Client: This site on a response regulator from Noviherbaspirillum mixes acidic side chains with exposed hydrophobic ones. How does a minibinder cover the greasy part without stranding charges away from water?

The target: MATHDAPGVQAHRLLLVDDDPDLLEITFELLSAYGFDVTAASSAEAALAILQDRNDFEILLSDVVMPGMSGLQLAYKARELHPQLKIILVSGYPNPAIESGHGYLGDFEFLEKPYRVDDILRLADEG

The starting binder, 65 residues: SRLFRMAIRTLELMPRIAERSARRRRKSGGSGDEKEELEQDEQDFMTLLIMYREFLERIRREARQ

Consultant: It starts with two helices, the first offering arginines to the acids, the second lying across hydrophobic residues and neighbouring loops. All structures and binding outcomes here are computed predictions, with no assay behind them. Swaps are always in the binder, and the residues they touch are the target's.

Client: Take Leu48Ala/Arg58Lys. Leu48 rests on target Ile26, while Arg58 lies against Tyr34 and hydrogen-bonds to its backbone. Is this a weaker or stronger partner?

Consultant: Stronger, the prediction says, so it becomes the running best. Ala48 only grazes Leu23, and Lys58 stays on Tyr34 without the hydrogen bond. The binder shifts, bringing its Thr10 and Met51 onto Ile26 and its Ile17 onto Leu23, while giving up some contact with Leu30, Ala33 and Val117. A smaller residue at 48 may let the helices settle differently, though neither swap is isolated.

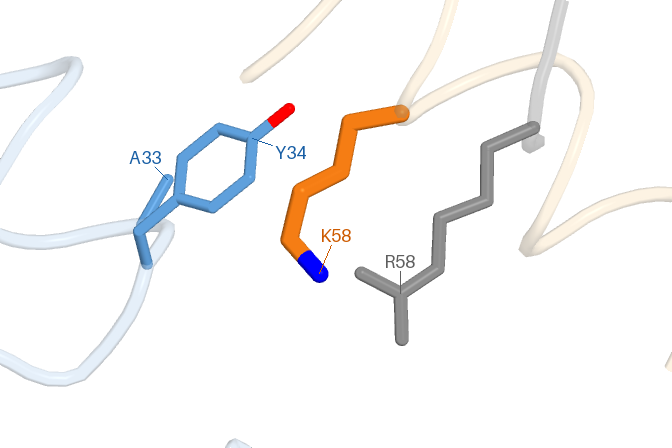
Arg58Lys near target Ala33 and Tyr34, with the old binder laid onto the new pose; old side chains are gray, new ones orange and target residues blue. These views use one predicted model apiece and draw its polar contacts as dashes; some don't hold up in repeat predictions, and the text doesn't count them.

Client: Arg9Met/Arg24Ser/Lys58Leu? Arg9 forms a salt bridge with target Glu25, Arg24 has no steady partner, and Lys58 touches Tyr34. Is binding up, down or flat?

Consultant: Predicted far down, with no reliable placement of the binder. Methionine cannot pair with Glu25, and all three swaps remove positive charge, which probably matters beside an acidic surface.

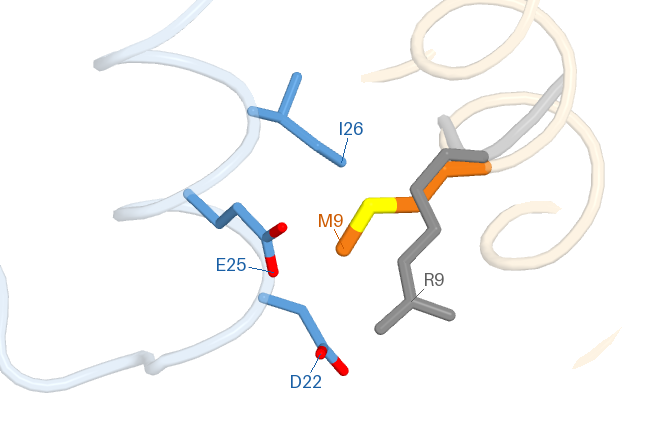
Arg9Met with target Asp22, Glu25 and Ile26.

Client: In Arg16Tyr/Met46Gln/Arg61Lys, the old residues pair with target Asp22, lean on Pro114 and brush Tyr34, respectively. Is it a poorer binder than the running best?

Consultant: Yes, a poorer one in the model. Tyr16 scarcely reaches Asp22, Gln46 still meets Pro114, and Lys61 has no lasting contact. The missing salt bridge is the likeliest cost.

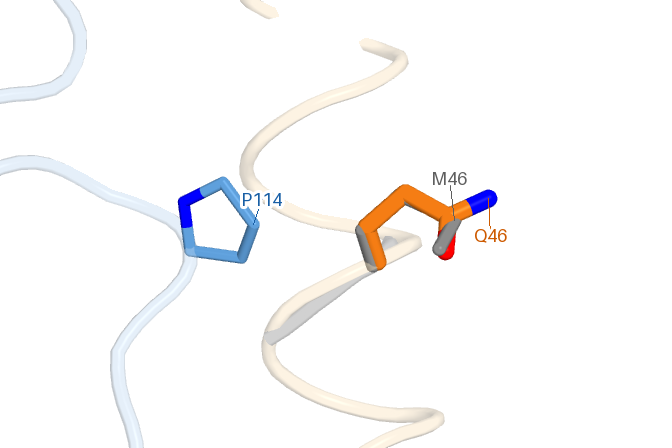
Met46Gln beside target Pro114.

Client: Arg9Glu/Leu13His replaces the partner of target Glu25 and a leucine lying on Asp22 and Ile26. An improvement?

Consultant: No, a large predicted step backward, without a dependable pose. Glutamate would face another acid, and histidine is a more polar cover for Ile26. Either could be responsible.

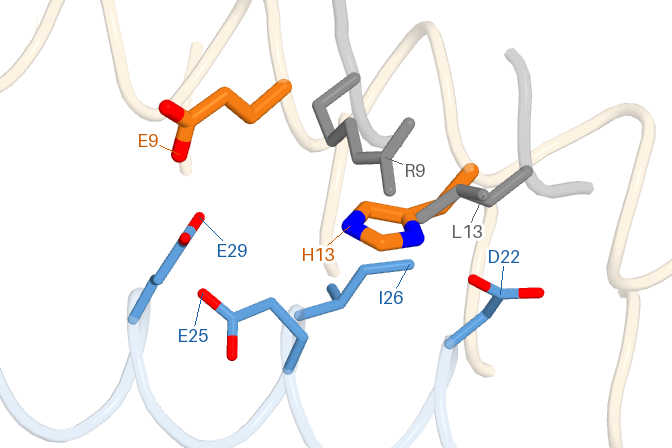
Arg9Glu and Leu13His with target Asp22, Glu25, Ile26 and Glu29.

Client: Leu13Arg/Glu37Gln changes that same leucine and a glutamate with no regular target contact. Beneficial, detrimental or neutral?

Consultant: Detrimental, as computed. Arg13 makes a salt bridge to Asp22 and touches Glu25 and Ile26, but binder Arg9 loses Glu25 and Arg2 loses its pairing with Glu29. An added arginine may disturb its neighbours' pairings, so more positive charge is not automatically useful.

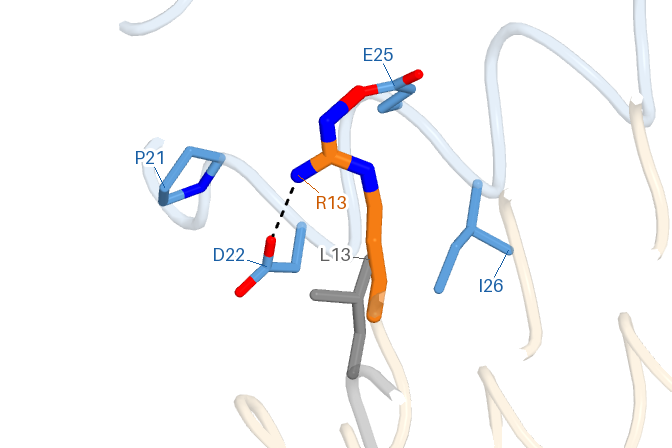
Leu13Arg among target Pro21, Asp22, Glu25 and Ile26.

Client: Now Thr10Pro/Glu54Trp. Thr10 sits on target Ile26. Glu54 touches Leu30, pairs with Arg116 and hydrogen-bonds to the Val117 backbone. Weaker or stronger?

Consultant: Much weaker, it appears from the model, which finds no convincing complex. Proline lacks the backbone NH a helix needs, and bulky tryptophan cannot reproduce glutamate's polar contacts. Both are plausible causes.

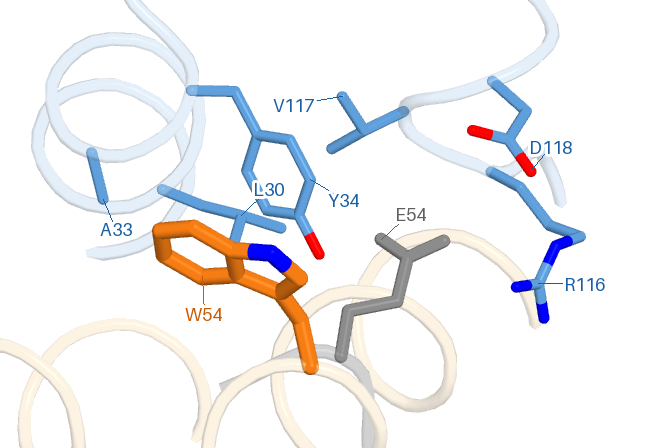
Glu54Trp laid onto the earlier design's pose, near target Leu30, Tyr34, Arg116 and Val117.

Client: And Arg20Lys/Gln43Arg/Glu54Gln? Arg20 pairs with target Asp20 and Asp22 and touches Pro21. Gln43 bonds to the Gly92 backbone and touches Lys113. Glu54 is as before. Up, down or flat?

Consultant: Down, by prediction. Lys20 keeps only Asp20, and Arg43 keeps Gly92 but leaves Lys113. Gln54 loses the salt bridge, retains the Val117 bond and gains a backbone hydrogen bond with Tyr34. Elsewhere, the binder loses Asp44's pairing with Lys113 and some packing on Pro114. Lysine may span neighbouring acids less well than arginine's broad head, and Arg43 may repel Lys113, but the effects are entangled.

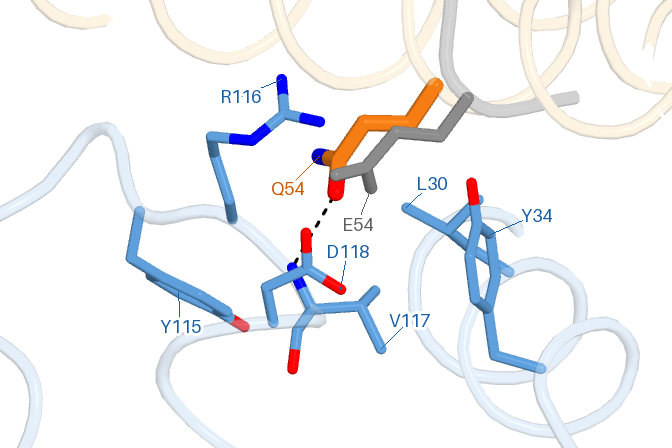
Glu54Gln with target Leu30, Tyr34, Arg116 and Val117.

Client: Arg20Asn/Glu37Phe alters the arginine serving target Asp20 and Asp22, plus the unengaged Glu37. A poorer binder?

Consultant: Yes, far poorer in prediction, and its position is uncertain. Short, neutral asparagine probably cannot serve those acids, although the phenylalanine may contribute too.

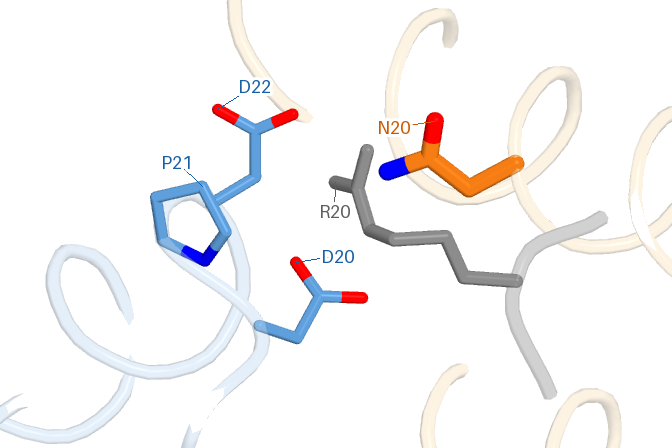
Arg20Asn by target Asp20, Pro21 and Asp22.

Client: Is Arg16His/Gln43His an improvement? Arg16 pairs with target Asp22, and Gln43 meets Gly92 and Lys113.

Consultant: No, a modelled step backward. His43 preserves glutamine's contacts, whereas His16 hardly touches Asp22. That suggests the trouble is at 16, where histidine is shorter and mostly uncharged.

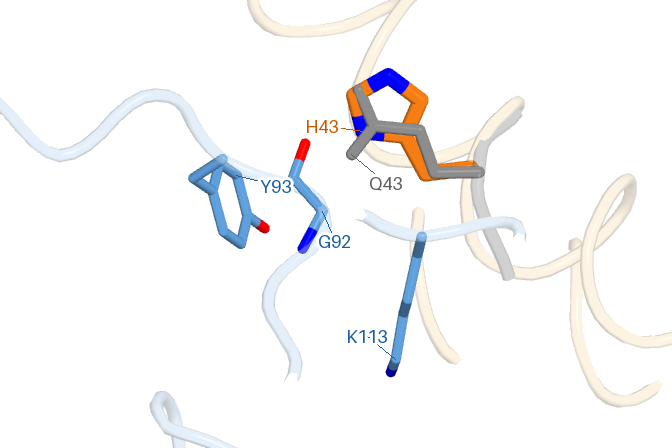
Gln43His with target Gly92, Tyr93 and Lys113.

Client: Choose a label for Arg16Gly/Arg24Phe/Ser28Ala. Of these, only Arg16 has a steady partner, target Asp22.

Consultant: Strongly detrimental, the model says, and no pose is trustworthy. Glycine removes the charged side chain and tends to loosen helices, which could suffice whatever the other swaps do.

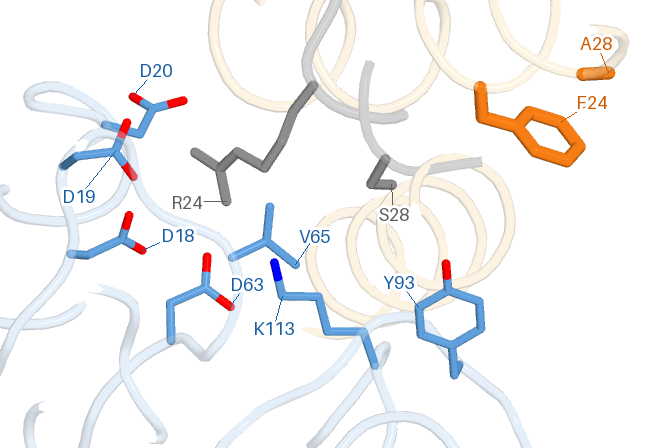
Arg24Phe and Ser28Ala laid onto the earlier design's pose, near target Asp19, Asp20, Tyr93 and Lys113.

Client: What about Arg9Tyr/Arg16Glu/Phe55Ser? The arginines pair with target Glu25 and Asp22, and Phe55 covers Glu29 and Leu30. Weaker or stronger?

Consultant: Predicted to be much weaker, with no settled binding mode. The design presumably suffers from lost ion pairs, an acid facing Asp22 and less cover for Leu30, in unknown proportions.

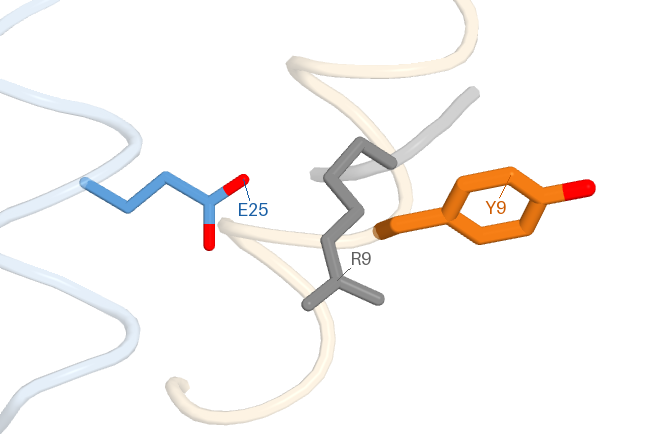
Arg9Tyr laid onto the earlier design's pose, beside target Glu25.

Client: Arg16Tyr/Arg61Gln changes the partner of target Asp22 and a residue skimming Tyr34. Which way does binding go?

Consultant: Sharply down in the model, which cannot place it confidently. The earlier Tyr16 design held a pose, so tyrosine alone doesn't explain the severity. Still, every replacement so far fits a preference for a long cation at 16.

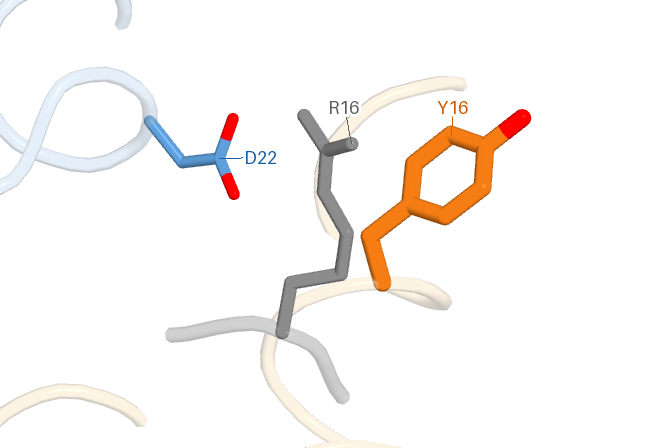
Arg16Tyr next to target Asp22.

Client: Consider Gln40His/Glu54Gln. Gln40 just brushes target Gly92, and Glu54 engages Leu30, Arg116 and Val117. Is this a poorer binder?

Consultant: No, it is predicted to be a better one, and both swaps enter the running best. His40 lies against Tyr93. Gln54 again gives up the salt bridge, keeps the Val117 bond and adds the backbone bond with Tyr34, while binder Thr47 leaves Tyr115. A neutral amide may be easier to bury beside Leu30. Since Gln54 also appears in a losing design, its companions evidently matter, and the credit cannot be assigned.

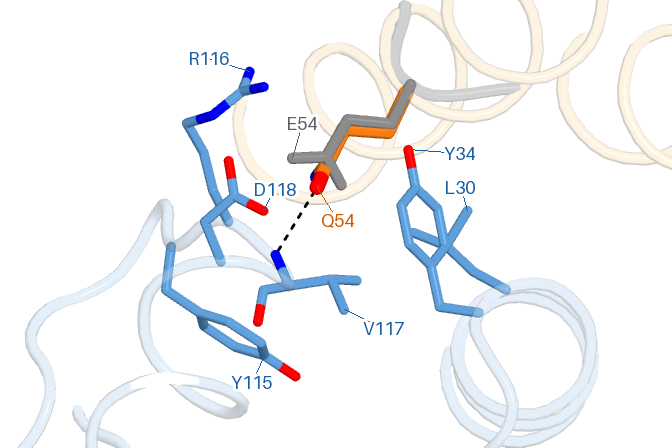
Glu54Gln amid target Leu30, Tyr34, Tyr115, Arg116 and Val117.

Client: Arg2Gly/Gln65Tyr alters both ends. Arg2 pairs with target Glu29, and Gln65 has no stable contact. An improvement?

Consultant: No, a big step backward as computed, leaving the pose in doubt. Glycine may cost both the ion pair and helix stability, though Tyr65 cannot be excluded.

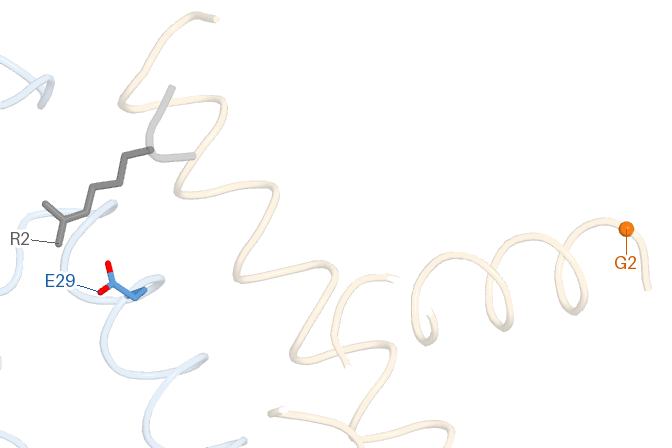
Arg2Gly laid onto the earlier design's pose, near target Glu29.

Client: How would you label Leu13Met/Gln65Ser? Leu13 lies on target Asp22 and Ile26, and Gln65 is free.

Consultant: Heavily detrimental in prediction. Yet Met13 touches the same residues and Ser65 remains free, so the contacts don't explain it.

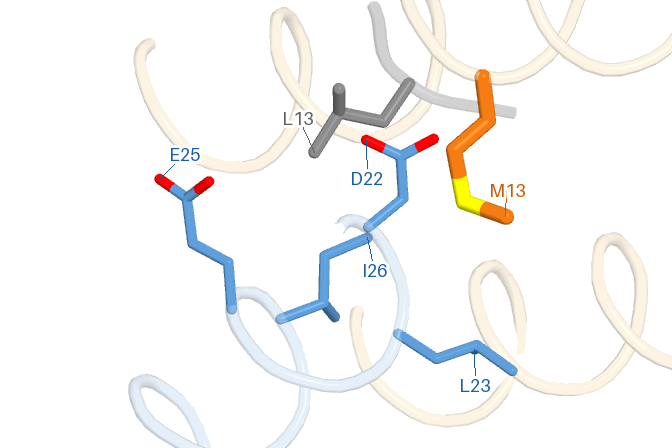
Leu13Met with target Asp22, Leu23, Glu25 and Ile26.

Client: Gln54Ile/Glu57Pro? Gln54 touches target Leu30 and Arg116 and hydrogen-bonds with Tyr34 and Val117. Glu57 pairs with Arg116. Weaker or stronger?

Consultant: Far weaker, it appears, with no credible predicted pose. Isoleucine's side chain cannot hydrogen-bond, and proline removes the acid while probably distorting the second helix.

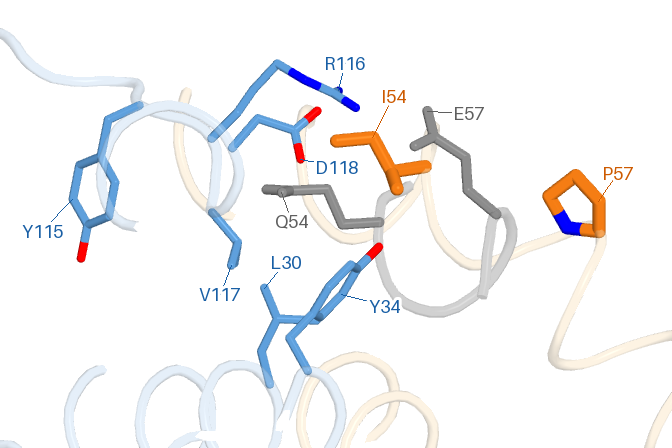
Gln54Ile and Glu57Pro laid onto the earlier design's pose, near target Leu30, Tyr34, Arg116 and Val117.

Client: In Ile17His/Phe55Leu, Ile17 sits against target Asp22 and Leu23, and Phe55 against Glu29 and Leu30. Up, down or flat?

Consultant: Well down, computationally, and the binder finds no definite seat. A more polar residue over Leu23 and a smaller one over Leu30 could each erode the hydrophobic packing.

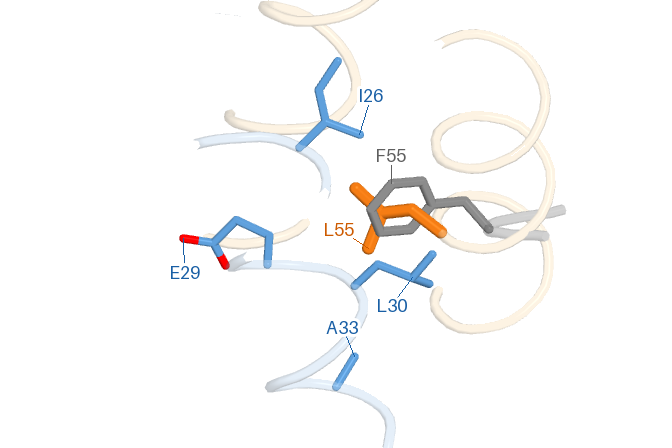
Phe55Leu with target Ile26, Glu29, Leu30 and Ala33.

Client: Take Arg24Gln/Asp44Thr/Ile50Thr. In the running best, Arg24 pairs with target Asp20, Asp44 touches Leu23 and pairs with Lys113, and Ile50 rests on Pro114. A poorer binder?

Consultant: No, a better one by prediction, and all three swaps carry forward. Gln24 hydrogen-bonds to Asp19, Thr44 makes no steady contact, and Thr50 stays on Pro114. Binder Met6 and Phe55 gain Ile26 and Met51 gains Leu23, while His40 leaves Tyr93. Better hydrophobic packing may outweigh the lost salt bridges, perhaps helped by removing a charge beside Leu23, but no swap is isolated.

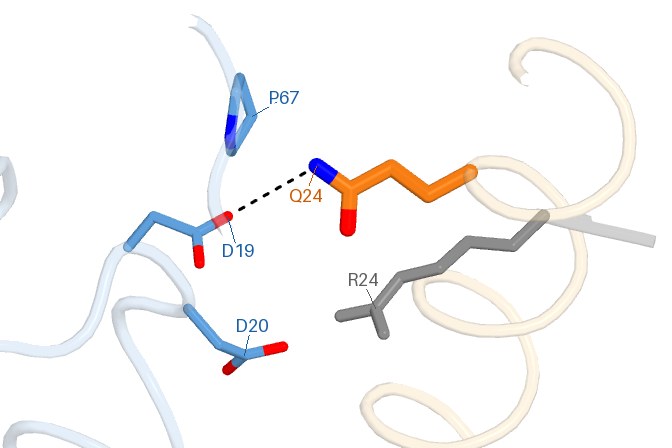
Arg24Gln near target Asp19, Asp20 and Pro67.

Client: Glu19Ala/Glu62Lys changes residues with no steady hold on the target. Is it an improvement?

Consultant: No, a large modelled step backward. Neither new residue engages the target. Binder Met51 gains Tyr115, but Met6 and Phe55 lose Ile26, and Lys58 loses a hydrogen bond to the Ala33 backbone. The effect seems indirect, possibly through charge interactions within the binder.

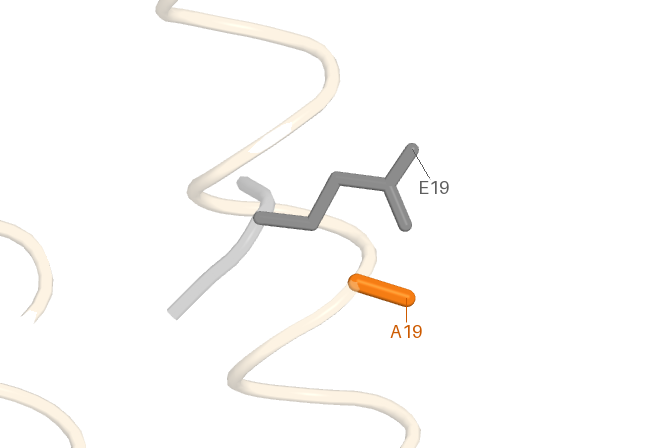
Glu19Ala, with no target residue close enough to draw.

Client: Which design is best overall?

Consultant: The one carrying Arg24Gln/Gln40His/Asp44Thr/Leu48Ala/Ile50Thr/Glu54Gln/Arg58Lys. It is predicted to bind far better than the start, with a confidently modelled interface.

Its sequence: SRLFRMAIRTLELMPRIAERSARQRRKSGGSGDEKEELEHDEQTFMTALTMYRQFLEKIRREARQ

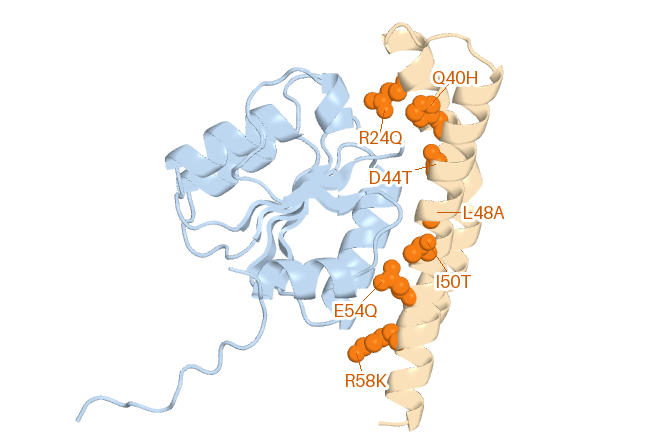
The whole final complex, target pale blue and binder pale orange, with side chains that differ from the start as orange spheres.

Client: So what does this target want from a binder?

Consultant: The predictions favor arginines at binder positions 2, 9, 16 and 20, facing target Glu29, Glu25, Asp22 and Asp20. Every design replacing one fares worse, though always alongside other swaps. They also favor close, largely nonpolar cover of target Leu23, Ile26 and Leu30 by binder Met6, Thr10, Leu13, Ile17, Met51 and Phe55, with a small residue at 48.

Around that core, the favored design uses glutamines: 24 for target Asp19, 43 for the Lys113 backbone, and 54 for the Tyr115 and Val117 backbone. Binder Thr50 meets Pro114, Glu57 pairs with Arg116, and Lys58 holds Ala33 and Tyr34. Not every salt bridge seems necessary, since those from 24, 44 and 54 are dispensable here.

The predictions argue against acids facing the acidic stretch, proline or glycine in the helices, and polar or smaller substitutes at 13, 17 and 55. Even positions away from the target should not be assumed free to change.